# Antibody variants against isopentenyl-diphosphate delta-isomerase

Target, isopentenyl-diphosphate delta-isomerase: MEKVILVDERDNIVGTMEKLEAHKKGLLHRAFSILLFNSKGELLLQKRAASKYHSAGLWTNACCSHPLPEESMEHATRRKLLQEMGIDLQPEYAYKFIYKARLDNDLTEHELDHVFTAVFDGTPVINTDEVEAWKYIDIASLKQDIADNPDHYTFWFKLILDHPELALLPV

Starting antibody Fv, each chain numbered sequentially: VH: QVQLVQSGAEVKKPGASVKVSCKASGYTSTNYAINWVRQAPGQGLEWMGEIYFDSGDDYYDEKFQGRVTMTRDTSISTAYMELSRLRSDDTAVYYCARERYSDGKHENYWGQGTTVTVSS VL: DIQMTQSPSFLSASVGDRVTITCRASQSVLDMLAWYQQKPEKAPKRLIYKATSLDSGVPSRFSGSGSGTEFTLTISSLQPEDFATYYCQQTIYQYDTFGQGTKLEIK

The predicted pose of the binder on its target:
């Protein structure tokens, strides 16, 4: 019974809706993705738990989720990063973009995704209800593995990595 | 099974508005989006926008912001595209289209097109 | 705005030829690319979705390849009914942009 924040394409709030219903109706809703780099420039990935409703067992960025109704992005990113990866820090906003992807069973993922970044050198403490595994990987090796095994990674992570704004970040 | 039937051809003067209809038939729910695409004579396909039929939410290409309005009437399964302040370069065939993803199958449906001619 | 650029804009070929048409995106669209065929005075017909998946009823001589920013439509042995205009379309970003089209004519 998780609700998401519906937005227009300028990120103005226009309502709230149950998450599955928003996907059934293809409605644009607010989301975030967290990229964590260590001091060596390696990216921290999570492997989604086998029990997840979709994209189970796929590798993705450190955390991705939705703010709750009336929740700030600052609060939501900190909350979910702690909940899934056992990491208590405040990531910083980097950029946002809209994507939509038509999924099977008449579902549409239509998200205004806010990308956040931070530096983290530690070891996550994963919540095994949500996360199966974690690893650090350098960007060159990651891009090579995505090229060799594109079906091992979530589509939104691949889109985030290919987004022009990522190349402009000072990391 | 799913069929999209559009309203007939229209001739308009510059400065007028046009409203094209697209009626969906079949036994499907209202849980889909209608896309609007136009094609000027001798030119390529140009995506204009979409409307989500159940919610009524609409999204437009920036090129048409302020001149296009997409609406629907769920009681008769009909979507509408209205283009205002018409210019001669709005002369085109206007199509509605829909995708359906069901049972691992991806389907794509197009209306027959509506010719809109803008001339003085 | 994502720009989709097709090459060539115009192609002349004979029945039985192998034909390739390319589509380049200004930024990655992953595999969220469709190919359409349009004959004069007809609505477009989708041939391929998700870069490589054939639509139902589309002949197997049509194939798609590519991902990211570079995509190719191939017709392995051209038939008389294949003379048409072909369009690529990306469907991952907010606006579903089309390429400018490739007209395929009989030689």
């Amino acid at each position: 019974m998780e609700k998401v924040i519906l937005v227009d394409e300028r990120d103005n709030i226009v309502g709230t809706m149950e998450k599955l219903e928003a996907h059934k109706k293809g409605l644009l809703h607010r989301a975030f993705s967290i990229l964590l780099f260590n001091s060596k420039g390696e990216l921290l990935l999570q492997k989604r738990a086998a029990s997840k409703y979709h994209s189970a067992g796929l590798w993705t960025n450190a955390c991705c989720s939705h703010p709750l109704p009336e929740e700030s992005m600052e609060h939501a990113t900190r909350r979910k990063l702690l909940q899934e990866m056992g990491i208590d820090l405040q990531p910083e906003y980097a950029y946002k973009f809209i994507y939509k992807a038509r999924l099977d069973n008449d579902l549409t993922e239509h998200e205004l995704d806010h990308v956040f970044t931070a530096v983290f050198d530690g070891t996550p403490v994963i919540n095994t209800d949500e996360v199966e595994a974690w690893k650090y990987i350098d960007i060159a090796s990651l891009k090579q593995d995505i090229a060799d095994n594109p079906d091992h990674y979530t589509f939104w992570f691949k889109l985030i990595l290919d987004h022009p704004e990522l190349a402009l970040l000072p990391v | 099974q799913v069929q999209l039937v559009q309203s007939g051809a229209e001739v308009k003067k510059p400065g007028a508005s046009v409203k094209v209809s697209c009626k969906a038939s079949g036994y499907t729910s209202t849980n889909y989006a209608i896309n609007w695409v136009r094609q000027a004579p001798g030119q390529g396909l140009e995506w204009m926008g979409e409307i989500y039929f159940d919610s009524g939410d609409d999204y437009y290409d920036e090129k048409f912001q302020g001149r296009v309005t997409m609406t629907r009437d769920t009681s008769i399964s009909t979507a509408y595209m209205e283009l205002s302040r018409l210019r001669s370069d709005d002369t085109a065939v206007y199509y509605c289209a829909r995708e359906r993803y069901s049972d691992g199958k991806h389907e794509n449906y197009w209306g027959q097109g509506t010719t809109v001619t803008v001339s003085s | 705005d994502i720009q989709m650029t097709q090459s060539p804009s115009f192609l002349s070929a004979s029945v039985g030829d192998r034909v390739t048409i390319t589509c380049r995106a200004s930024q990655s669209v992953l595999d969220m690319l469709a190919w359409y065929q349009q004959k004069p005075e007809k609505a477009p017909k989708r041939l391929i979705y998700k870069a490589t998946s054939l639509d139902s009823g589309v002949p197997s001589r049509f194939s798609g390849s590519g991902s990211g920013t570079e995509f190719t439509l191939t017709i392995s042995s051209l038939q008389p009914e294949d003379f048409a205009t072909y369009y690529c379309q990306q469907t991952i970003y907010q606006y579903d942009t089309f390429g400018q089209g490739t007209k395929l004519e009989i030689k």

Nothing here is measured in a laboratory: every structure and outcome is a computed prediction.

1. Does heavy Tyr52Asn/Tyr101Asn favour binding or disfavour it? Neither, the prediction suggests, so the start remains the running best. In CDR-H2, position 52 trades packing against target Lys25 for a hydrogen bond to its backbone. In CDR-H3, position 101 keeps its backbone bonds to target Asp106 but no longer rests on Arg102. The new bond may offset the lost packing.

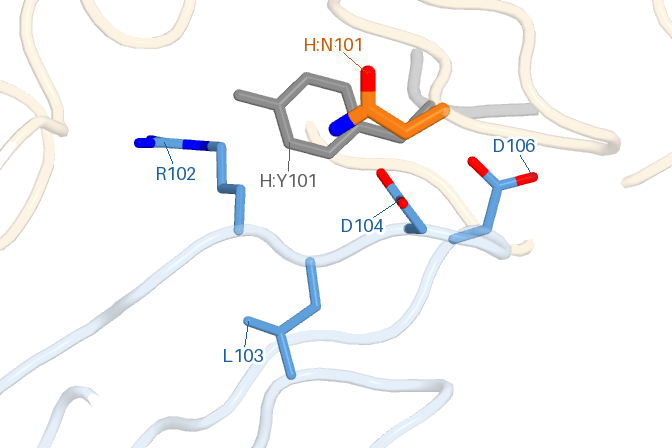
Heavy Tyr101Asn near target Arg102 and Asp106, with the old side chain gray, the new one orange and target residues blue. Throughout, dashed lines are the polar contacts of just the one model drawn; the description keeps to bonds found in a majority of the models.

2. Is the heavy Ala33Trp variant worse at binding than the running best? No, it is predicted to be far better, and it carries forward. This CDR-H1 alanine makes no lasting contact, whereas tryptophan lies against target Gly26, Arg102 and Thr108 and hydrogen-bonds to the threonine. The large ring probably fills vacant space.

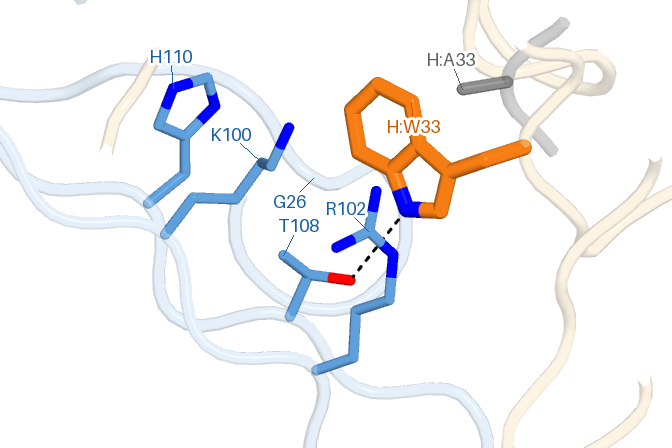
Heavy Ala33Trp among target Gly26, Arg102 and Thr108.

3. Where does heavy Tyr101Asn alone land relative to the running best? Below it, by prediction. Asparagine bonds to the backbone of target Arg102 but gives up the ring's packing there, and neighbouring CDR-H3 residues lose bonds to target Asp104. The ring seems useful here, although the first trial suggests that its value depends on the surrounding residues.

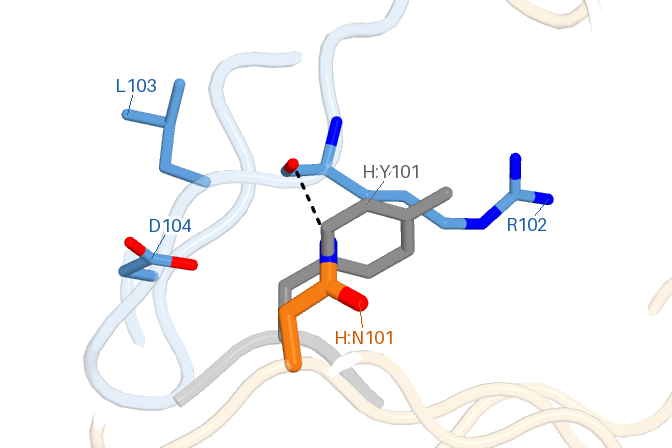
Heavy Tyr101Asn beside target Arg102, Leu103 and Asp104.

4. Does heavy Gly104Gln favour binding or disfavour it? It strongly disfavours predicted binding. This CDR-H3 glycine bonds through its backbone to target Asp104. The variant cannot be placed reliably, so its contacts are unknown, but the loop may need glycine's small size or flexibility.

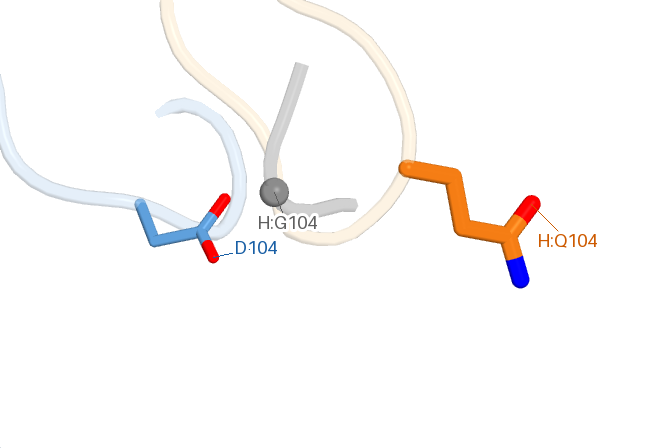
Heavy Gly104Gln laid onto the earlier design's pose, near target Asp104.

5. Is light Ile92Leu/Tyr93Leu a worse binder than the running best? Yes, it is predicted to be far worse. In CDR-L3, Ile92 pairs backbones with target Lys100 and nestles against Ala101, Phe155 and Leu159, while light Tyr93 also covers that leucine. No trustworthy pose emerges. Both replacements are hydrophobic, so shape may matter, though neither can be blamed alone.

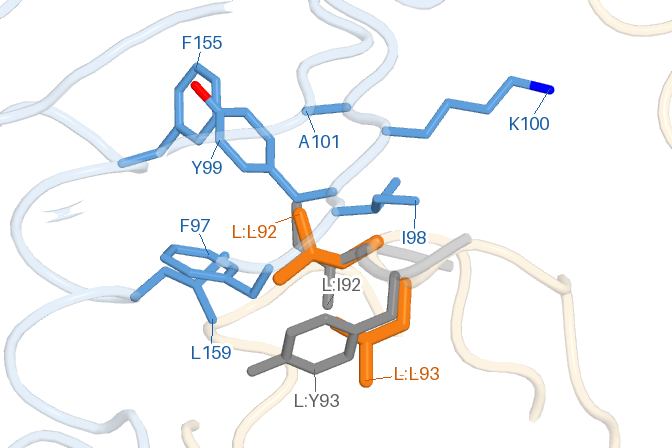
Light Ile92Leu/Tyr93Leu with target Lys100, Ala101, Phe155 and Leu159.

6. Where does heavy Ser55Gln land against the running best? Below it in predicted binding. The CDR-H2 serine sits against target Lys25 and bonds to its backbone, whereas glutamine only grazes Met17, Lys25 and Leu27. Heavy Trp33 also loses its bond to target Thr108. The longer side chain probably overshoots a close partner.

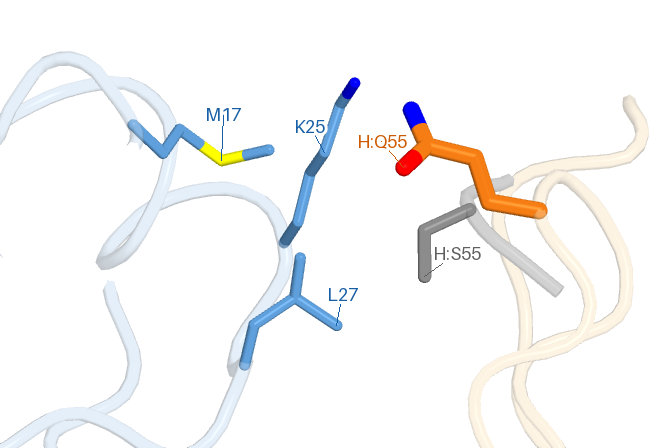
Heavy Ser55Gln near target Met17, Lys25 and Leu27.

7. Does heavy Gly104Asp with light Gln94Arg help binding or hinder it? It is computed to hinder it greatly, leaving no dependable pose. Light Gln94 hydrogen-bonds to target Glu9 and His110 and touches Ile98, an arrangement arginine may not fit. Yet replacing heavy Gly104 could suffice, especially with a negative charge near target Asp104.

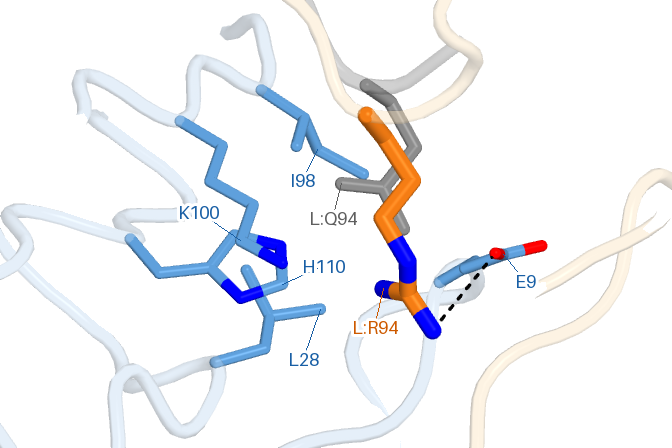
Light Gln94Arg among target Glu9, Ile98 and His110.

8. Is heavy Ser102Thr with light Ile92Leu worse than the running best? Yes, far worse in the prediction, with its placement uncertain. Threonine adds a methyl group where serine bonds to target Asp106, and leucine moves the branch of a side chain fitted against target Phe155 and Leu159. Ile92Leu again accompanies a large drop, but is not isolated.

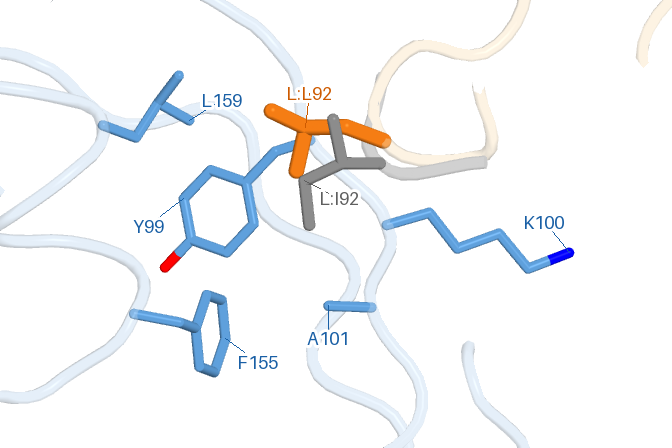
Light Ile92Leu beside target Ala101, Phe155 and Leu159.

9. Where does heavy Asp103Ala with light Tyr93Glu land? Far below the running best, by prediction, and without a reliable pose. Heavy Asp103 reaches target Asp104 through its backbone, which alanine could also do. Putting a charge where light Tyr93 meets hydrophobic target Leu159 seems the likelier cost, though the pairing leaves this open.

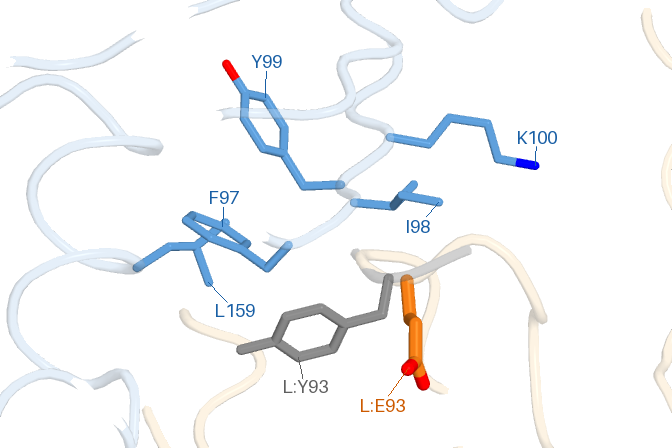
Light Tyr93Glu near target Phe97 and Leu159.

10. Does heavy Tyr52Leu/Asp57Ala favour binding or disfavour it? It favours predicted binding, and both CDR-H2 mutations are kept. Leucine stays against target Lys25 but lacks tyrosine's bond to the Lys24 backbone. Alanine merely brushes target Lys25 and Leu27, where aspartate leans on the latter. These thinner contacts do not explain the gain.

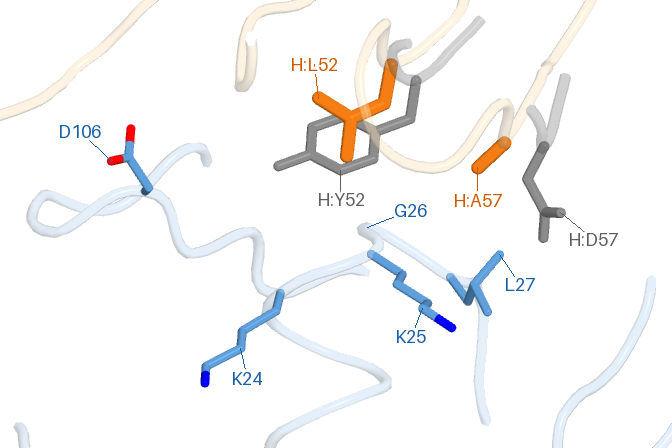
Heavy Tyr52Leu/Asp57Ala along target Lys24, Lys25 and Leu27.

11. Is heavy Asp103Lys with light Thr91Tyr worse at binding? No, it is predicted to be better, and becomes the running best. Light position 91, previously a glancing contact, gains a backbone bond to target Arg102. The lysine only skims target Asp104, losing the backbone bond, but its positive charge may suit that acidic loop. Either mutation could be responsible.

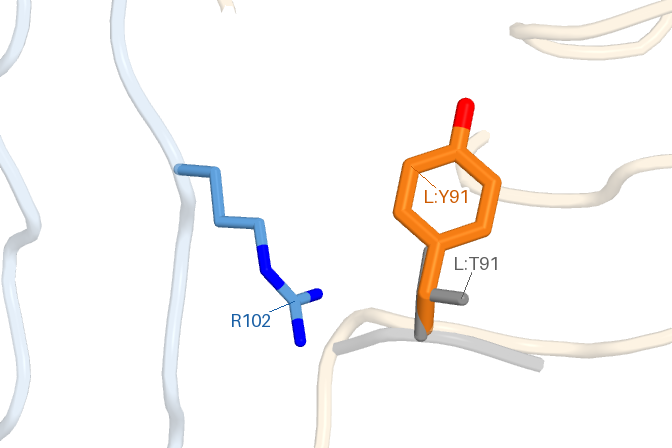
Light Thr91Tyr beside target Arg102.

12. Where does heavy Gly104Thr with light Tyr95Phe stand against the running best? Below it, as modelled. Neither new residue holds a stable contact: glycine's bond to target Asp104 goes, as does tyrosine's to target Glu9, presumably with the missing hydroxyl. Light Gln94 loses its bond to that glutamate too. Both mutations may contribute.

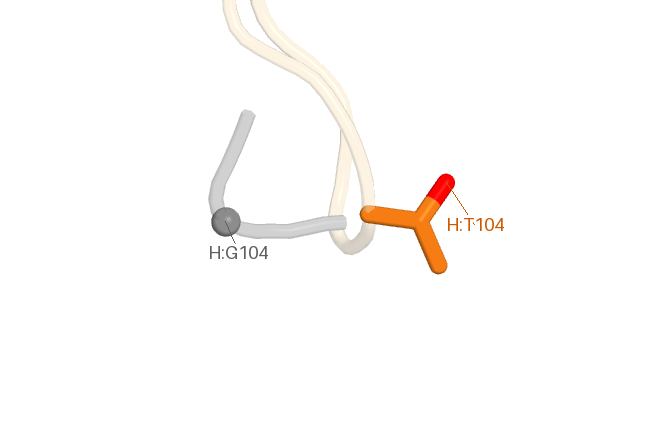
Heavy Gly104Thr, with the old binder laid onto the new pose and no target residue close enough to draw.

13. Does heavy Tyr101Asn with light Gln94Leu favour binding or disfavour it? The prediction is strongly against it. Asparagine scarcely reaches target Arg102, where the ring lies in the running best. Leucine still touches target Glu9 and Ile98 but loses glutamine's bonds to Glu9, His110 and Lys100. Weakening both CDR3 loops together plausibly explains the large drop.

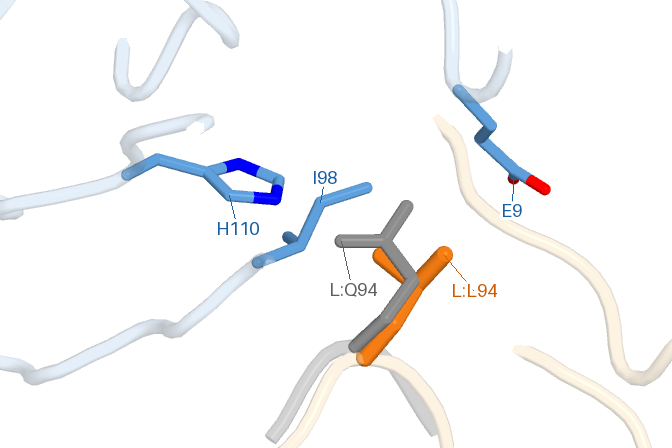
Light Gln94Leu with target Glu9, Ile98 and His110.

14. Is light Ser28Val worse at binding than the running best? Yes, it is expected to be worse. Both residues touch target Asp162 from CDR-L1, but only serine hydrogen-bonds to it. Valine probably leaves the carboxylate facing a nonpolar surface without a partner.

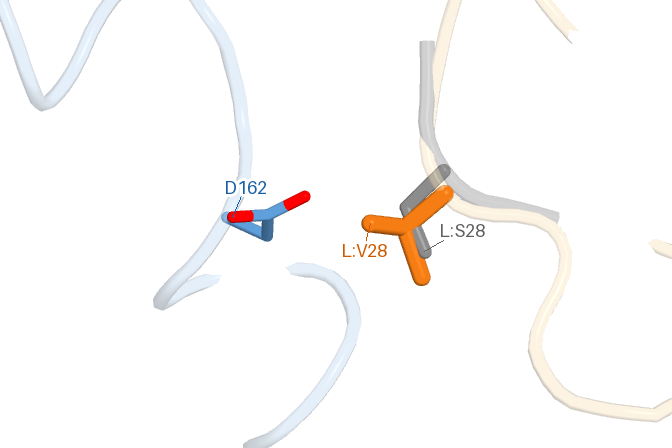
Light Ser28Val beside target Asp162.

15. Where does light Met32Phe land relative to the running best? Above it in predicted binding, so it carries forward. Methionine has no persistent contact, while phenylalanine meets target Phe155, apparently extending CDR-L1's hydrophobic patch. CDR-H3 also gains bonds to target Asp104 and Asp106, although heavy Gly104 loses its own.

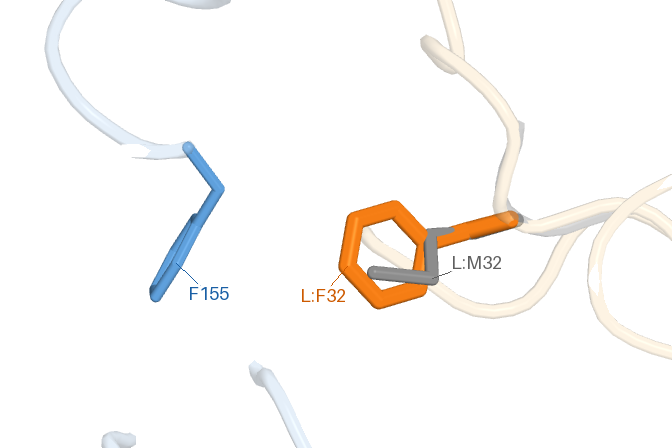
Light Met32Phe beside target Phe155.

16. Does heavy Tyr101Phe help binding or hinder it? Neither, it seems from the prediction, and tyrosine stays. Phenylalanine preserves both the packing against target Arg102 and the backbone pairing with Asp106. This suggests that the ring does the side chain's work and the hydroxyl is dispensable.

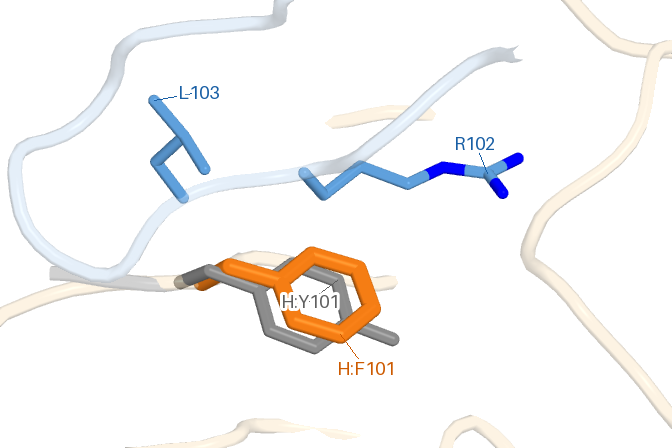
Heavy Tyr101Phe near target Arg102 and Leu103.

17. Is heavy Ala57Val with light Leu30Met worse than the running best? Yes, its predicted binding is far worse. Both keep their partners: target Leu27 for valine, and target Phe155, Lys158 and Leu159 for methionine. Elsewhere, heavy Asn31 leaves target Asp106, and heavy Trp33 shifts from target Gly26 toward Lys25 and Leu27. The fit may be disturbed, but the contacts do not clearly explain so large a loss.

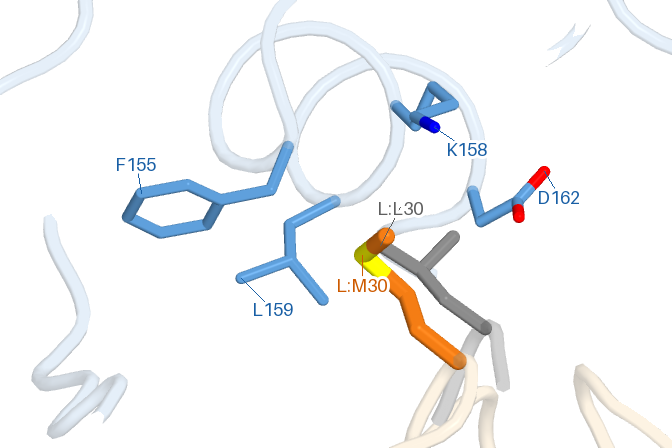
Light Leu30Met among target Phe155, Lys158 and Leu159.

The best design overall carries heavy Ala33Trp/Tyr52Leu/Asp57Ala/Asp103Lys and light Met32Phe/Thr91Tyr. It is predicted to bind far better than the start, with a confidently modelled interface.

Final sequence: VH: QVQLVQSGAEVKKPGASVKVSCKASGYTSTNYWINWVRQAPGQGLEWMGEILFDSGADYYDEKFQGRVTMTRDTSISTAYMELSRLRSDDTAVYYCARERYSKGKHENYWGQGTTVTVSS VL: DIQMTQSPSFLSASVGDRVTITCRASQSVLDFLAWYQQKPEKAPKRLIYKATSLDSGVPSRFSGSGSGTEFTLTISSLQPEDFATYYCQQYIYQYDTFGQGTKLEIK

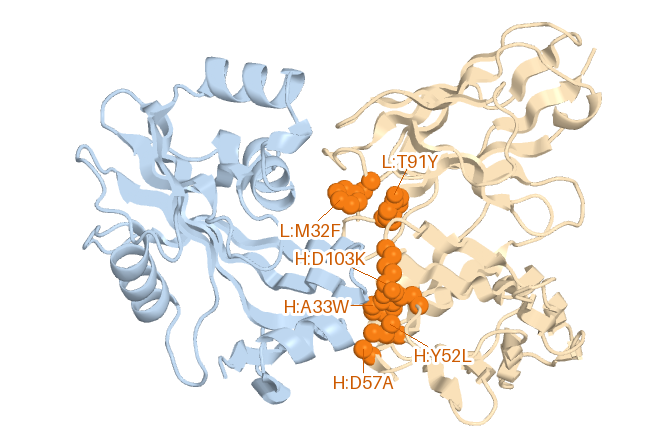
The final complex, with the target pale blue, the binder pale orange and side chains that differ from the start as orange spheres.

What, then, does this target want? On the heavy chain, the predictions favour tryptophan at 33 against target Gly26, Arg102 and Thr108, a short hydrogen-bonding side chain at 55 beside target Lys25, an aromatic ring at 101 over target Arg102, and glycine at 104. Heavy Leu52 with Ala57, and heavy Lys103 with light Tyr91, are supported only as pairs.

On the light chain, they favour phenylalanine at 32, joining Leu30, Ile92 and Tyr93 over the hydrophobic patch around target Phe155 and Leu159. Polar partners complete the interface: light Ser28 for target Asp162, and light Gln94 and Tyr95 for target Glu9. Of these, only positions 28 and 32 are tested singly.

The predictions argue against enlarging heavy Gly104, lengthening heavy Ser55, removing the ring at heavy 101 or stripping hydrogen-bonding groups that face the target's acidic residues. Even conservative swaps at light 30 and 92 deserve caution, since each appears only in combinations predicted to bind far worse.